# Design review: a nanobody against a MORN repeat variant

The target is a MORN repeat variant from Streptomyces.

Target sequence: MDQRIDIDDPNVTMDDGEHLYYQGIPFTGEAVEYQRGALVSLITYKEGVEDGPVREWYTDGTLRSDGVMRDGFPAGEFQRWHPNGRLAARTIMSDNGLRQLAQFEWDEQGSLTKEWHAERD

Starting nanobody, numbered sequentially along the chain: EVQLVESGGGLVQPGGSLTLSCAASGFTFSDSGMAWYRQAPGKKRELVAGITYRGMAKYMDSVKGRFTISRDNAKNSVYLQMNSLRAEDTAVYYCAASDELHFAFADYWGQGTLVTVSS

Predicted complex (target, then binder):
């Protein structure tokens, strides 16, 4: 069962080894942040490293970003939305998360404003 | 207007050190993920290091233990300390910023600063 903690909990610490700890133990579960009472961030951790779903929200509760981390890096596809709830961006990541392979952006009216693809391998 | 201005690049011998700096403006720096990417000659641009808005750092495997990313929210700046430099570290280094709390998106890019590691 995944544990959920507030990132501002005084028992949450980070070390310079890239790990998140809760009560001195590498954290497994969901770390969330609130801004003025609104949930704005959720990051999934496994043994202190980002691994699993990650999400961000605007302060009104509208989903801002949704994607997956794997072993501390972005994996697969990340999606973003404008405050009006329309799709704003898609970013496709390489398997190791070090390269952006494609990016698409739309304005608030739904028109495509950017389409970029990395060179093929 | 968002601006990212890198500095600190140059020529250095193998085993040497450099510190890259990136001055940011035009967005809420303290709420943004930041990153350094590099593009070596004939190679594709890749993430070197990222840092979340709260200072959680991540590094590509080939630079772990040699490079350190850090941020100074009072100066709206992000840094890359590069130690034990090798020829394969030769690249143009780009500062990148995200509109988000994490560094998964690179929404803005600097112009780049050249690092050359040569004997």
């Amino acid at each position: 069962m995944d544990q959920r903690i507030d990132i501002d909990d005084p028992n949450v610490t980070m070390d310079d080894g890239e790990h998140l700890y809760y009560q001195g133990i590498p954290f497994t579960g969901e770390a969330v942040e609130y801004q003025r009472g609104a949930l704005v961030s959720l990051i999934t951790y496994k043994e202190g490293v980002e691994d699993g779903p990650v999400r961000e929200w605007y302060t009104d509760g509208t989903l801002r970003s949704d994607g997956v981390m794997r072993d501390g890096f972005p994996a697969g596809e990340f999606q973003r939305w404008h405050p009006n709830g329309r799709l704003a961006a898609r970013t496709i990541m390489s398997d190791n998360g070090l390269r952006q392979l494609a990016q698409f952006e739309w304005d608030e009216q739904g028109s495509l404003t950017k389409e970029w693809h990395a060179e093929r391998d | 207007e968002v601006q990212l201005v890198e500095s600190g690049g140059g020529l250095v011998q193998p085993g040497g050190s450099l510190t890259l700096s990136c001055a940011a403006s035009g967005f809420t720096f303290s709420d943004s993920g930041m990153a350094w990417y590099r593009q070596a000659p004939g190679k594709k641009r890749e993430l070197v290091a990222g840092i979340t808005y709260r200072g959680m750092a991540k590094y590509m495997d080939s630079v772990k233990g040699r490079f350190t990313i850090s941020r100074d929210n009072a100066k709206n700046s992000v840094y890359l300390q590069m130690n034990s430099l090798r020829a394969e570290d030769t690249a143009v280094y780009y500062c990148a910023a995200s509109d988000e709390l994490h560094f998964a998106f690179a929404d803005y890019w600097g112009q780049g600063t050249l690092v050359t590691v040569s004997s």

All structures and effects on binding described here are computed predictions, presumably reasonable but not measured.

## CDR2 and CDR3 on the target's strands

The first mutant changes the binder's M to D at position 56 and D to I at position 107. M56 rests against target M14, while D107 forms a salt bridge with target R80. Given these mutations, the variant is expected to bind less well than the starting design, which remains the running best. The pose shifts, D56 finds no stable partner, and I107 meets target F78. Losing either the hydrophobic contact or the charge pair could be responsible.

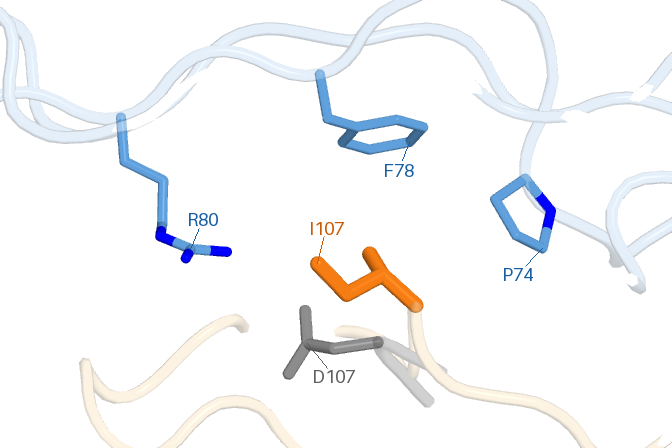
D to I at position 107 near target P74, F78 and R80, with the old binder laid onto the new pose (old side chain gray, new orange, target residues blue). Here and below, any dashes link polar atoms that lie close in one sampled model; the text follows the consensus of the predictions, so the two can differ.

Next come T to Y at position 52 and F to M at position 105. T52 has no lasting contact, and F105 lies against target F78, R80 and T91. Predicted affinity is higher, and this mutant becomes the running best. Y52 hydrogen-bonds to target S41 and leans on I43, while M105 keeps the same partners. Tyrosine's reach or methionine's flexibility may improve the fit.

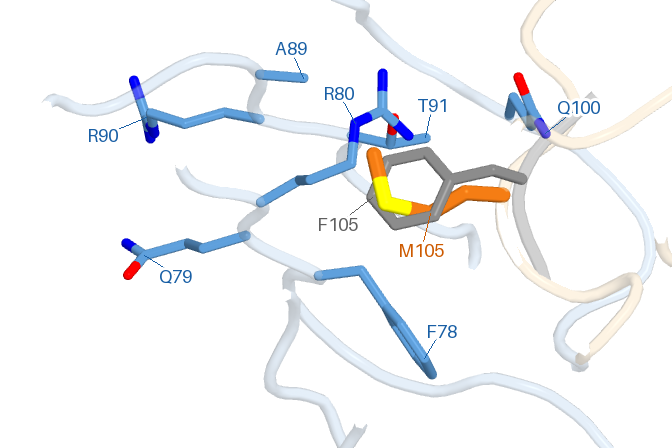
F to M at position 105, among target F78, R80 and T91.

Y to F at position 53 is paired with E to M at position 100. Y53 hydrogen-bonds to target E33; E100 bonds to target S65 and pairs with R80, close to the like-charged E56. In this binder, the mutations leave predicted binding about the same and are not kept. F53 still touches target E33, and M100 lies against target E56, S65, F78 and R80. Added packing and reduced repulsion may offset the lost polar bonds.

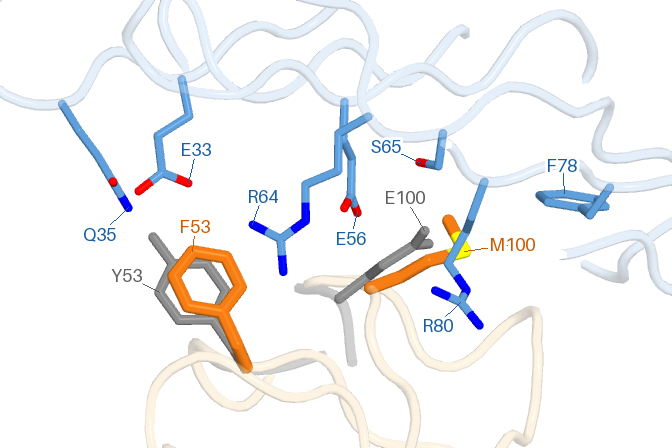
E to M at position 100 and Y to F at position 53, with target E33, E56, S65 and R80.

Another mutant carries Y to H at position 53 and D to S at position 99. Y53 bonds to target E33, and D99 makes a salt bridge with target R80 and a backbone hydrogen bond to R64. The mutations are predicted to make the nanobody bind better, and both carry forward. H53 and S99 preserve the hydrogen bonds, S99 still touches target R80, and binder Y52 switches from target S41 to E50. Removing a negative charge may suit this acidic surface despite the lost bridge, though histidine could also contribute.

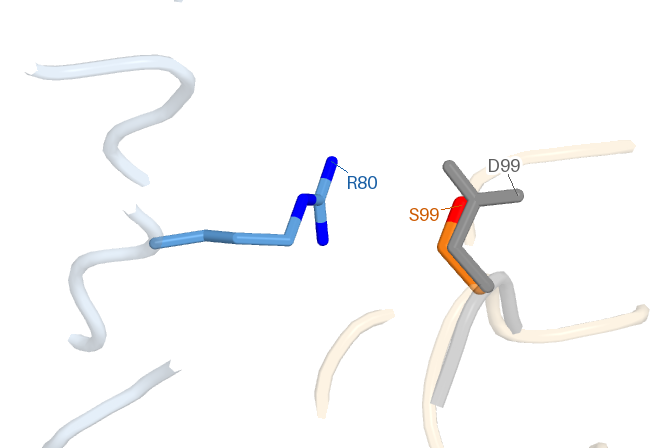
D to S at position 99, beside target R80.

Y to N at position 52 comes with D to H at position 107. Y52 contacts target I43 and E50, while D107 pairs with target R80 and bonds to Q103 near the acidic E105. With these mutations, modelled association seems to hold, and the running best stands. N52 has no steady partner and H107 only grazes the target. Binder K58 gains a salt bridge to target E18, which may compensate.

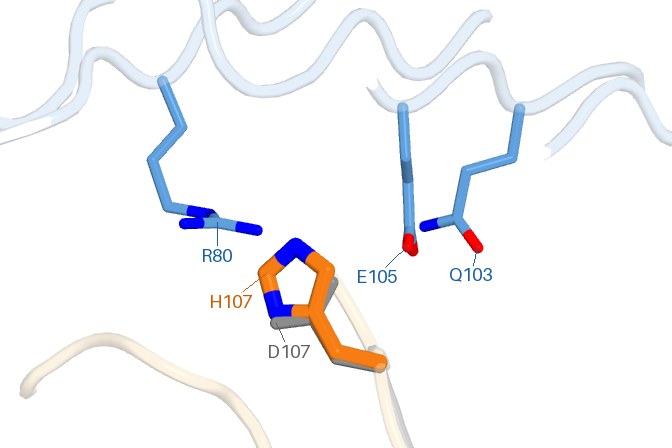
D to H at position 107, with target R80, Q103 and E105.

## The target's E18 and E50 loops and E56 strand

The next mutations are A to S at position 57 and K to Y at position 58. A57 brushes target G17 and E18; K58 bonds to the backbone of target E18 and lies against E50. This variant is expected to fall far short of the running best. S57 remains peripheral, and Y58 bonds to target E50 and touches G72, while binder Y52 loses its hold on E50. Removing a positive charge between acidic loops is a plausible cause.

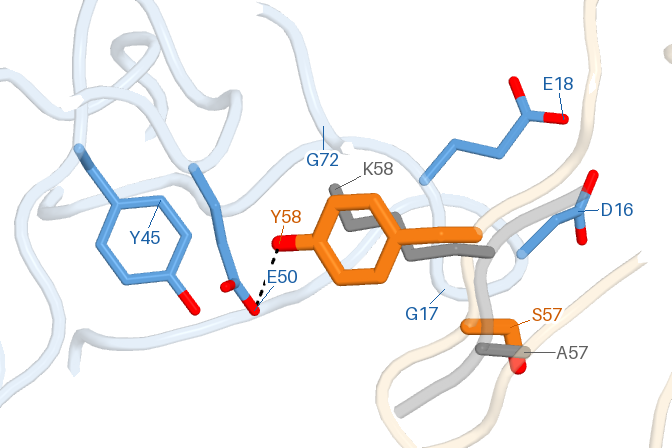
K to Y at position 58 and A to S at position 57, with target G17, E18, E50 and G72.

In CDR3, E to G at position 100 joins A to L at position 106. E100 engages target S65 and R80, and the A106 backbone bonds to target Q100 and Q103. Predicted affinity is similar, so neither is adopted. G100 hardly reaches the target, and L106 keeps only the bond to target Q103. Glutamate's attraction to target R80 may be largely cancelled by repulsion from E56.

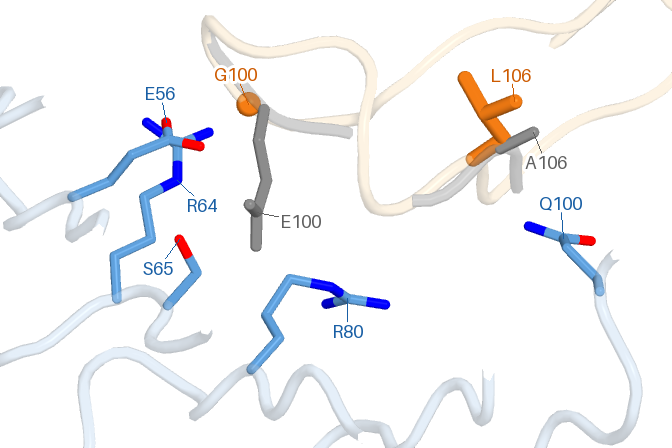
E to G at position 100 and A to L at position 106, with target E56, S65, R80 and Q100.

D to A at position 31 is combined with K to Y at position 58. D31, in CDR1, skims target Q35, while K58 spans target E18 and E50. In this binder, the pair sharply reduces predicted binding. A31 has no stable contact, and Y58 again takes target E50 from binder Y52. The same large loss with different companion mutations points to position 58 as the likely cause.

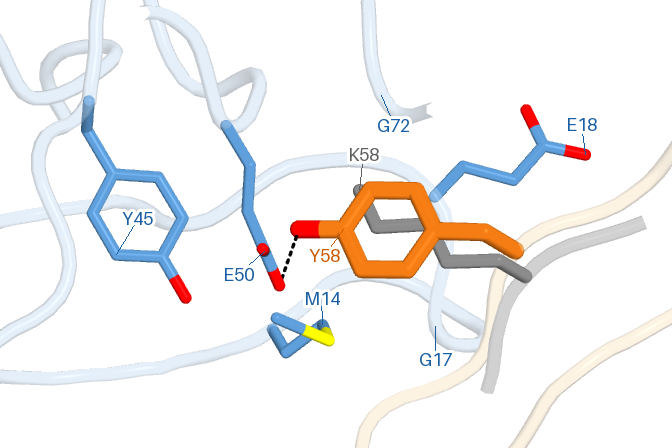
K to Y at position 58, among target E18, Y45, E50 and G72.

A further mutant has L to T at position 101 and D to T at position 107. L101 sits against target V40 and E56, and D107 bonds to target R80 and Q103. The nanobody is computed to bind much as before, and the running best is unchanged. T101 keeps the backbone bond to target E56 and adds a side-chain bond, while T107 makes only glancing contact. The added bond may balance the losses, or neither original side chain may contribute much.

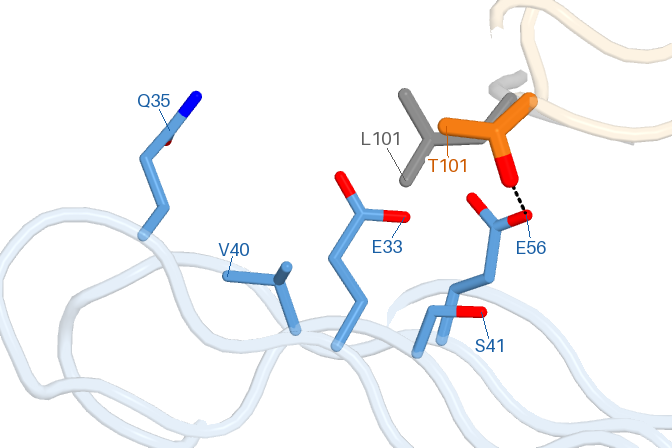
L to T at position 101, near target V40, S41 and E56.

In CDR2, H to K at position 53 accompanies K to T at position 58. H53 bonds to target E33, and K58 to the backbone of target E18. With these mutations, predicted association deteriorates greatly. K53 forms a salt bridge with target E33, and T58 turns to target G72 and F73. Position 53 may share the blame, but the result again suggests that lysine is hard to replace at 58.

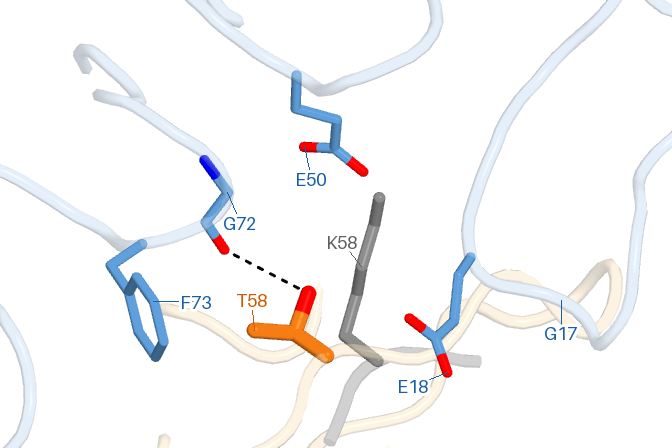
K to T at position 58, with target E18, E50, G72 and F73.

Y to L at position 59 is tried with L to V at position 101. Y59 lies against target E18 and bonds to it through the backbone; L101 contacts target V40 and E56. The variant is expected to fall short of the running best. L59 scarcely meets target E18, V101 no longer reaches target V40, and binder H102 and A106 lose backbone bonds. The smaller side chains may seat both loops less securely.

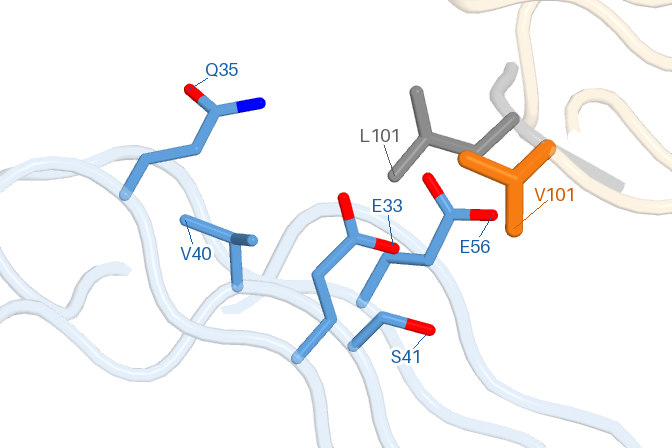
L to V at position 101, near target V40, S41 and E56.

## The surface from target E33 to T91

The next pair is H to R at position 53 and D to H at position 107. H53 bonds to target E33, and D107 to target R80 and Q103. Predicted affinity is lower than that of the running best. R53 bridges to target E33 and E56, H107 makes only faint contacts, and binder H102 loses its backbone bond to target E56. Since H107 is tolerated in an earlier mutant, the long arginine is the likelier cause, perhaps by disturbing CDR3.

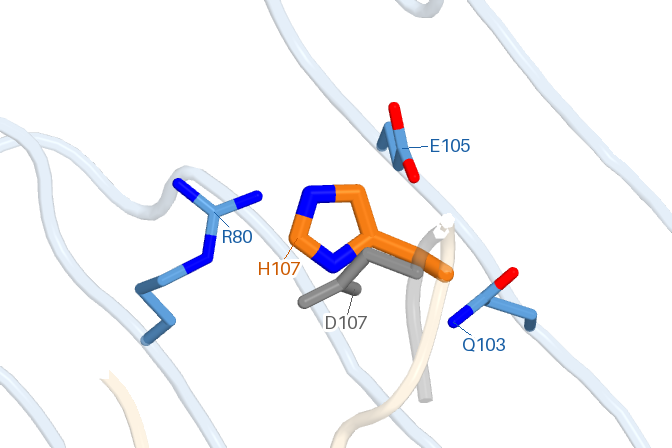
D to H at position 107, beside target R80, Q103 and E105.

Y to R at position 52 goes with L to F at position 101. Y52 touches target I43 and E50, and L101 touches target V40 and E56. In this binder, the mutations greatly reduce modelled binding. R52 retains only target I43, and F101 loses both target V40 and the backbone bond to E56. The ring may be too bulky to sit along that strand, although the arginine's effect cannot be separated.

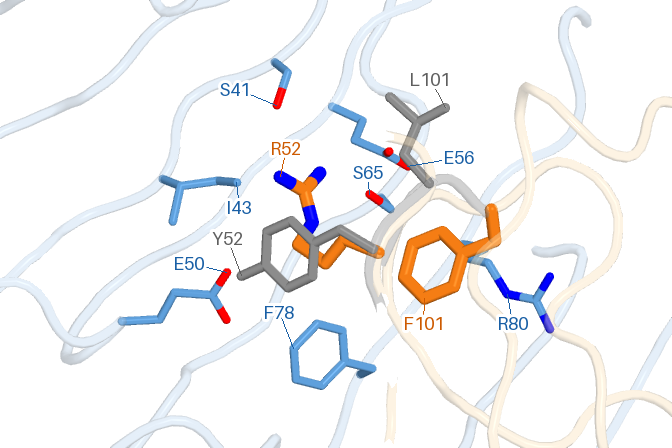
L to F at position 101 and Y to R at position 52 near target I43, E50 and E56, with the old binder laid onto the new pose.

Another mutant combines Y to F at position 52 with E to Y at position 100. Y52 hydrogen-bonds to target E50, and E100 pairs with target R80. These mutations are predicted to make the nanobody bind worse. F52 keeps its packing without the bond, and Y100 spreads over target E56, R64, S65 and R80. Methionine and glycine are tolerated at 100, so ring bulk or the missing hydroxyl at 52 seems a likelier cause than the lost salt bridge.

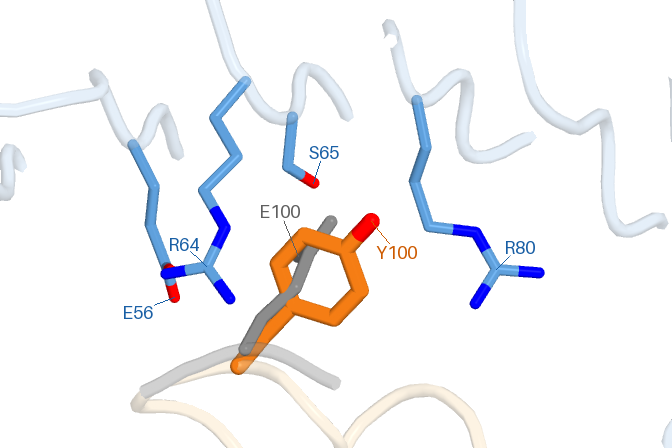
E to Y at position 100, among target E56, R64, S65 and R80.

The same sites next take Y to T at position 52 and E to G at position 100. Y52 lies on target I43 and E50, and E100 on target S65 and R80. Modelled association seems to hold, and the running best stays. Both new residues largely disengage, while binder K58 gains contact with target F73 and a salt bridge to E18. Neither original side chain appears essential when neighbours can adjust.

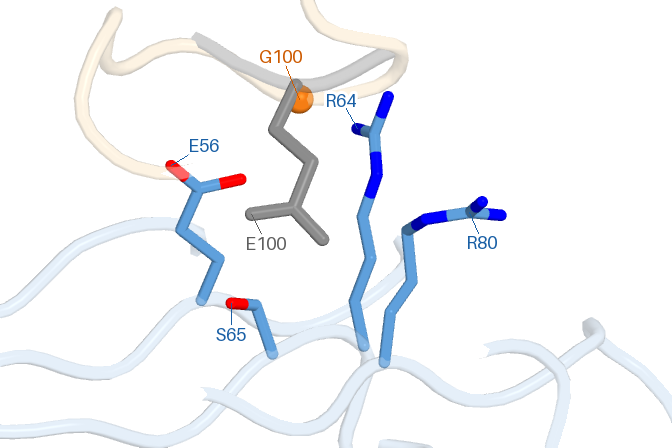
E to G at position 100, with target E56, R64, S65 and R80.

Y to T at position 52 is also paired with M to L at position 56. Y52 contacts target I43 and E50, and M56 rests on target I7 and M14. The variant is expected to roughly equal the running best and is not retained. T52 just grazes target E50, while L56 nestles among target M14, E18, H19 and Y45. Leucine seems able to fill methionine's hydrophobic role.

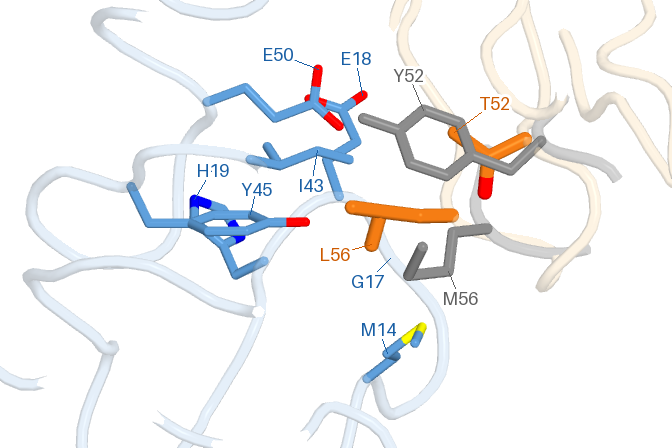
M to L at position 56 and Y to T at position 52, with target M14, E18, H19, Y45 and E50.

F to W at position 103 comes with M to Q at position 105. F103 has no consistent contact, and M105 covers target F78, R80, A89 and T91. Predicted affinity is higher, and both mutations are kept. W103 reaches target M69 and P74, while Q105 stays against target F78 and hydrogen-bonds to T91. The larger ring's hydrophobic contact, the new polar bond, or both may explain the gain.

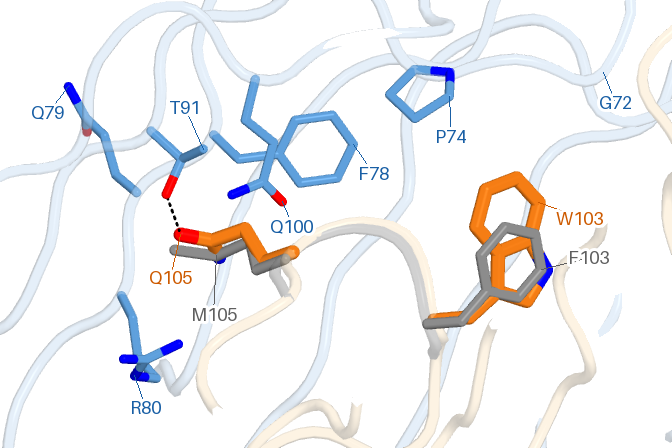
M to Q at position 105 and F to W at position 103, with target P74, F78 and T91.

## The whole interface

The best design overall differs from the start by Y52, H53, S99, W103 and Q105. It is predicted to bind far better, with a confidently modelled interface.

Final sequence: EVQLVESGGGLVQPGGSLTLSCAASGFTFSDSGMAWYRQAPGKKRELVAGIYHRGMAKYMDSVKGRFTISRDNAKNSVYLQMNSLRAEDTAVYYCAASSELHWAQADYWGQGTLVTVSS

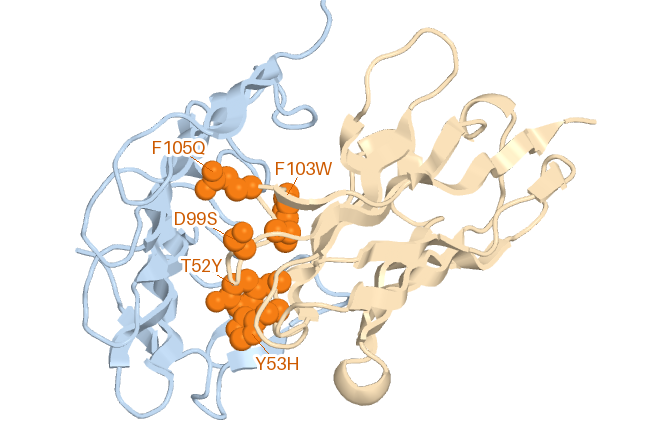
The final complex, with the target pale blue, the binder pale orange and side chains that differ from the start as orange spheres.

The predictions favor a CDR2 that complements the target's acidic residues. Lysine at 58, near target E18, is the clearest preference. The favored design also has histidine at 53 and the unvaried R54 facing target E33, and a hydrophobic residue at 56 against target M14. Tyrosine fits at 52, though small polar residues are tolerated.

In CDR3, the predictions favor backbone bonds from 101 and 102 to target E56, with leucine or threonine at 101. They also favor serine at 99, tryptophan at 103 and glutamine at 105, each supported only as part of a pair. Positions 100 and 107 can give up their salt bridges to target R80.

The predictions argue most strongly against replacing K58. With less certainty, because the mutations come in pairs, they disfavor long positive side chains at 52 or 53, aromatic rings at 100 or 101, aspartate at 56, leucine at 59, valine at 101 and isoleucine at 107.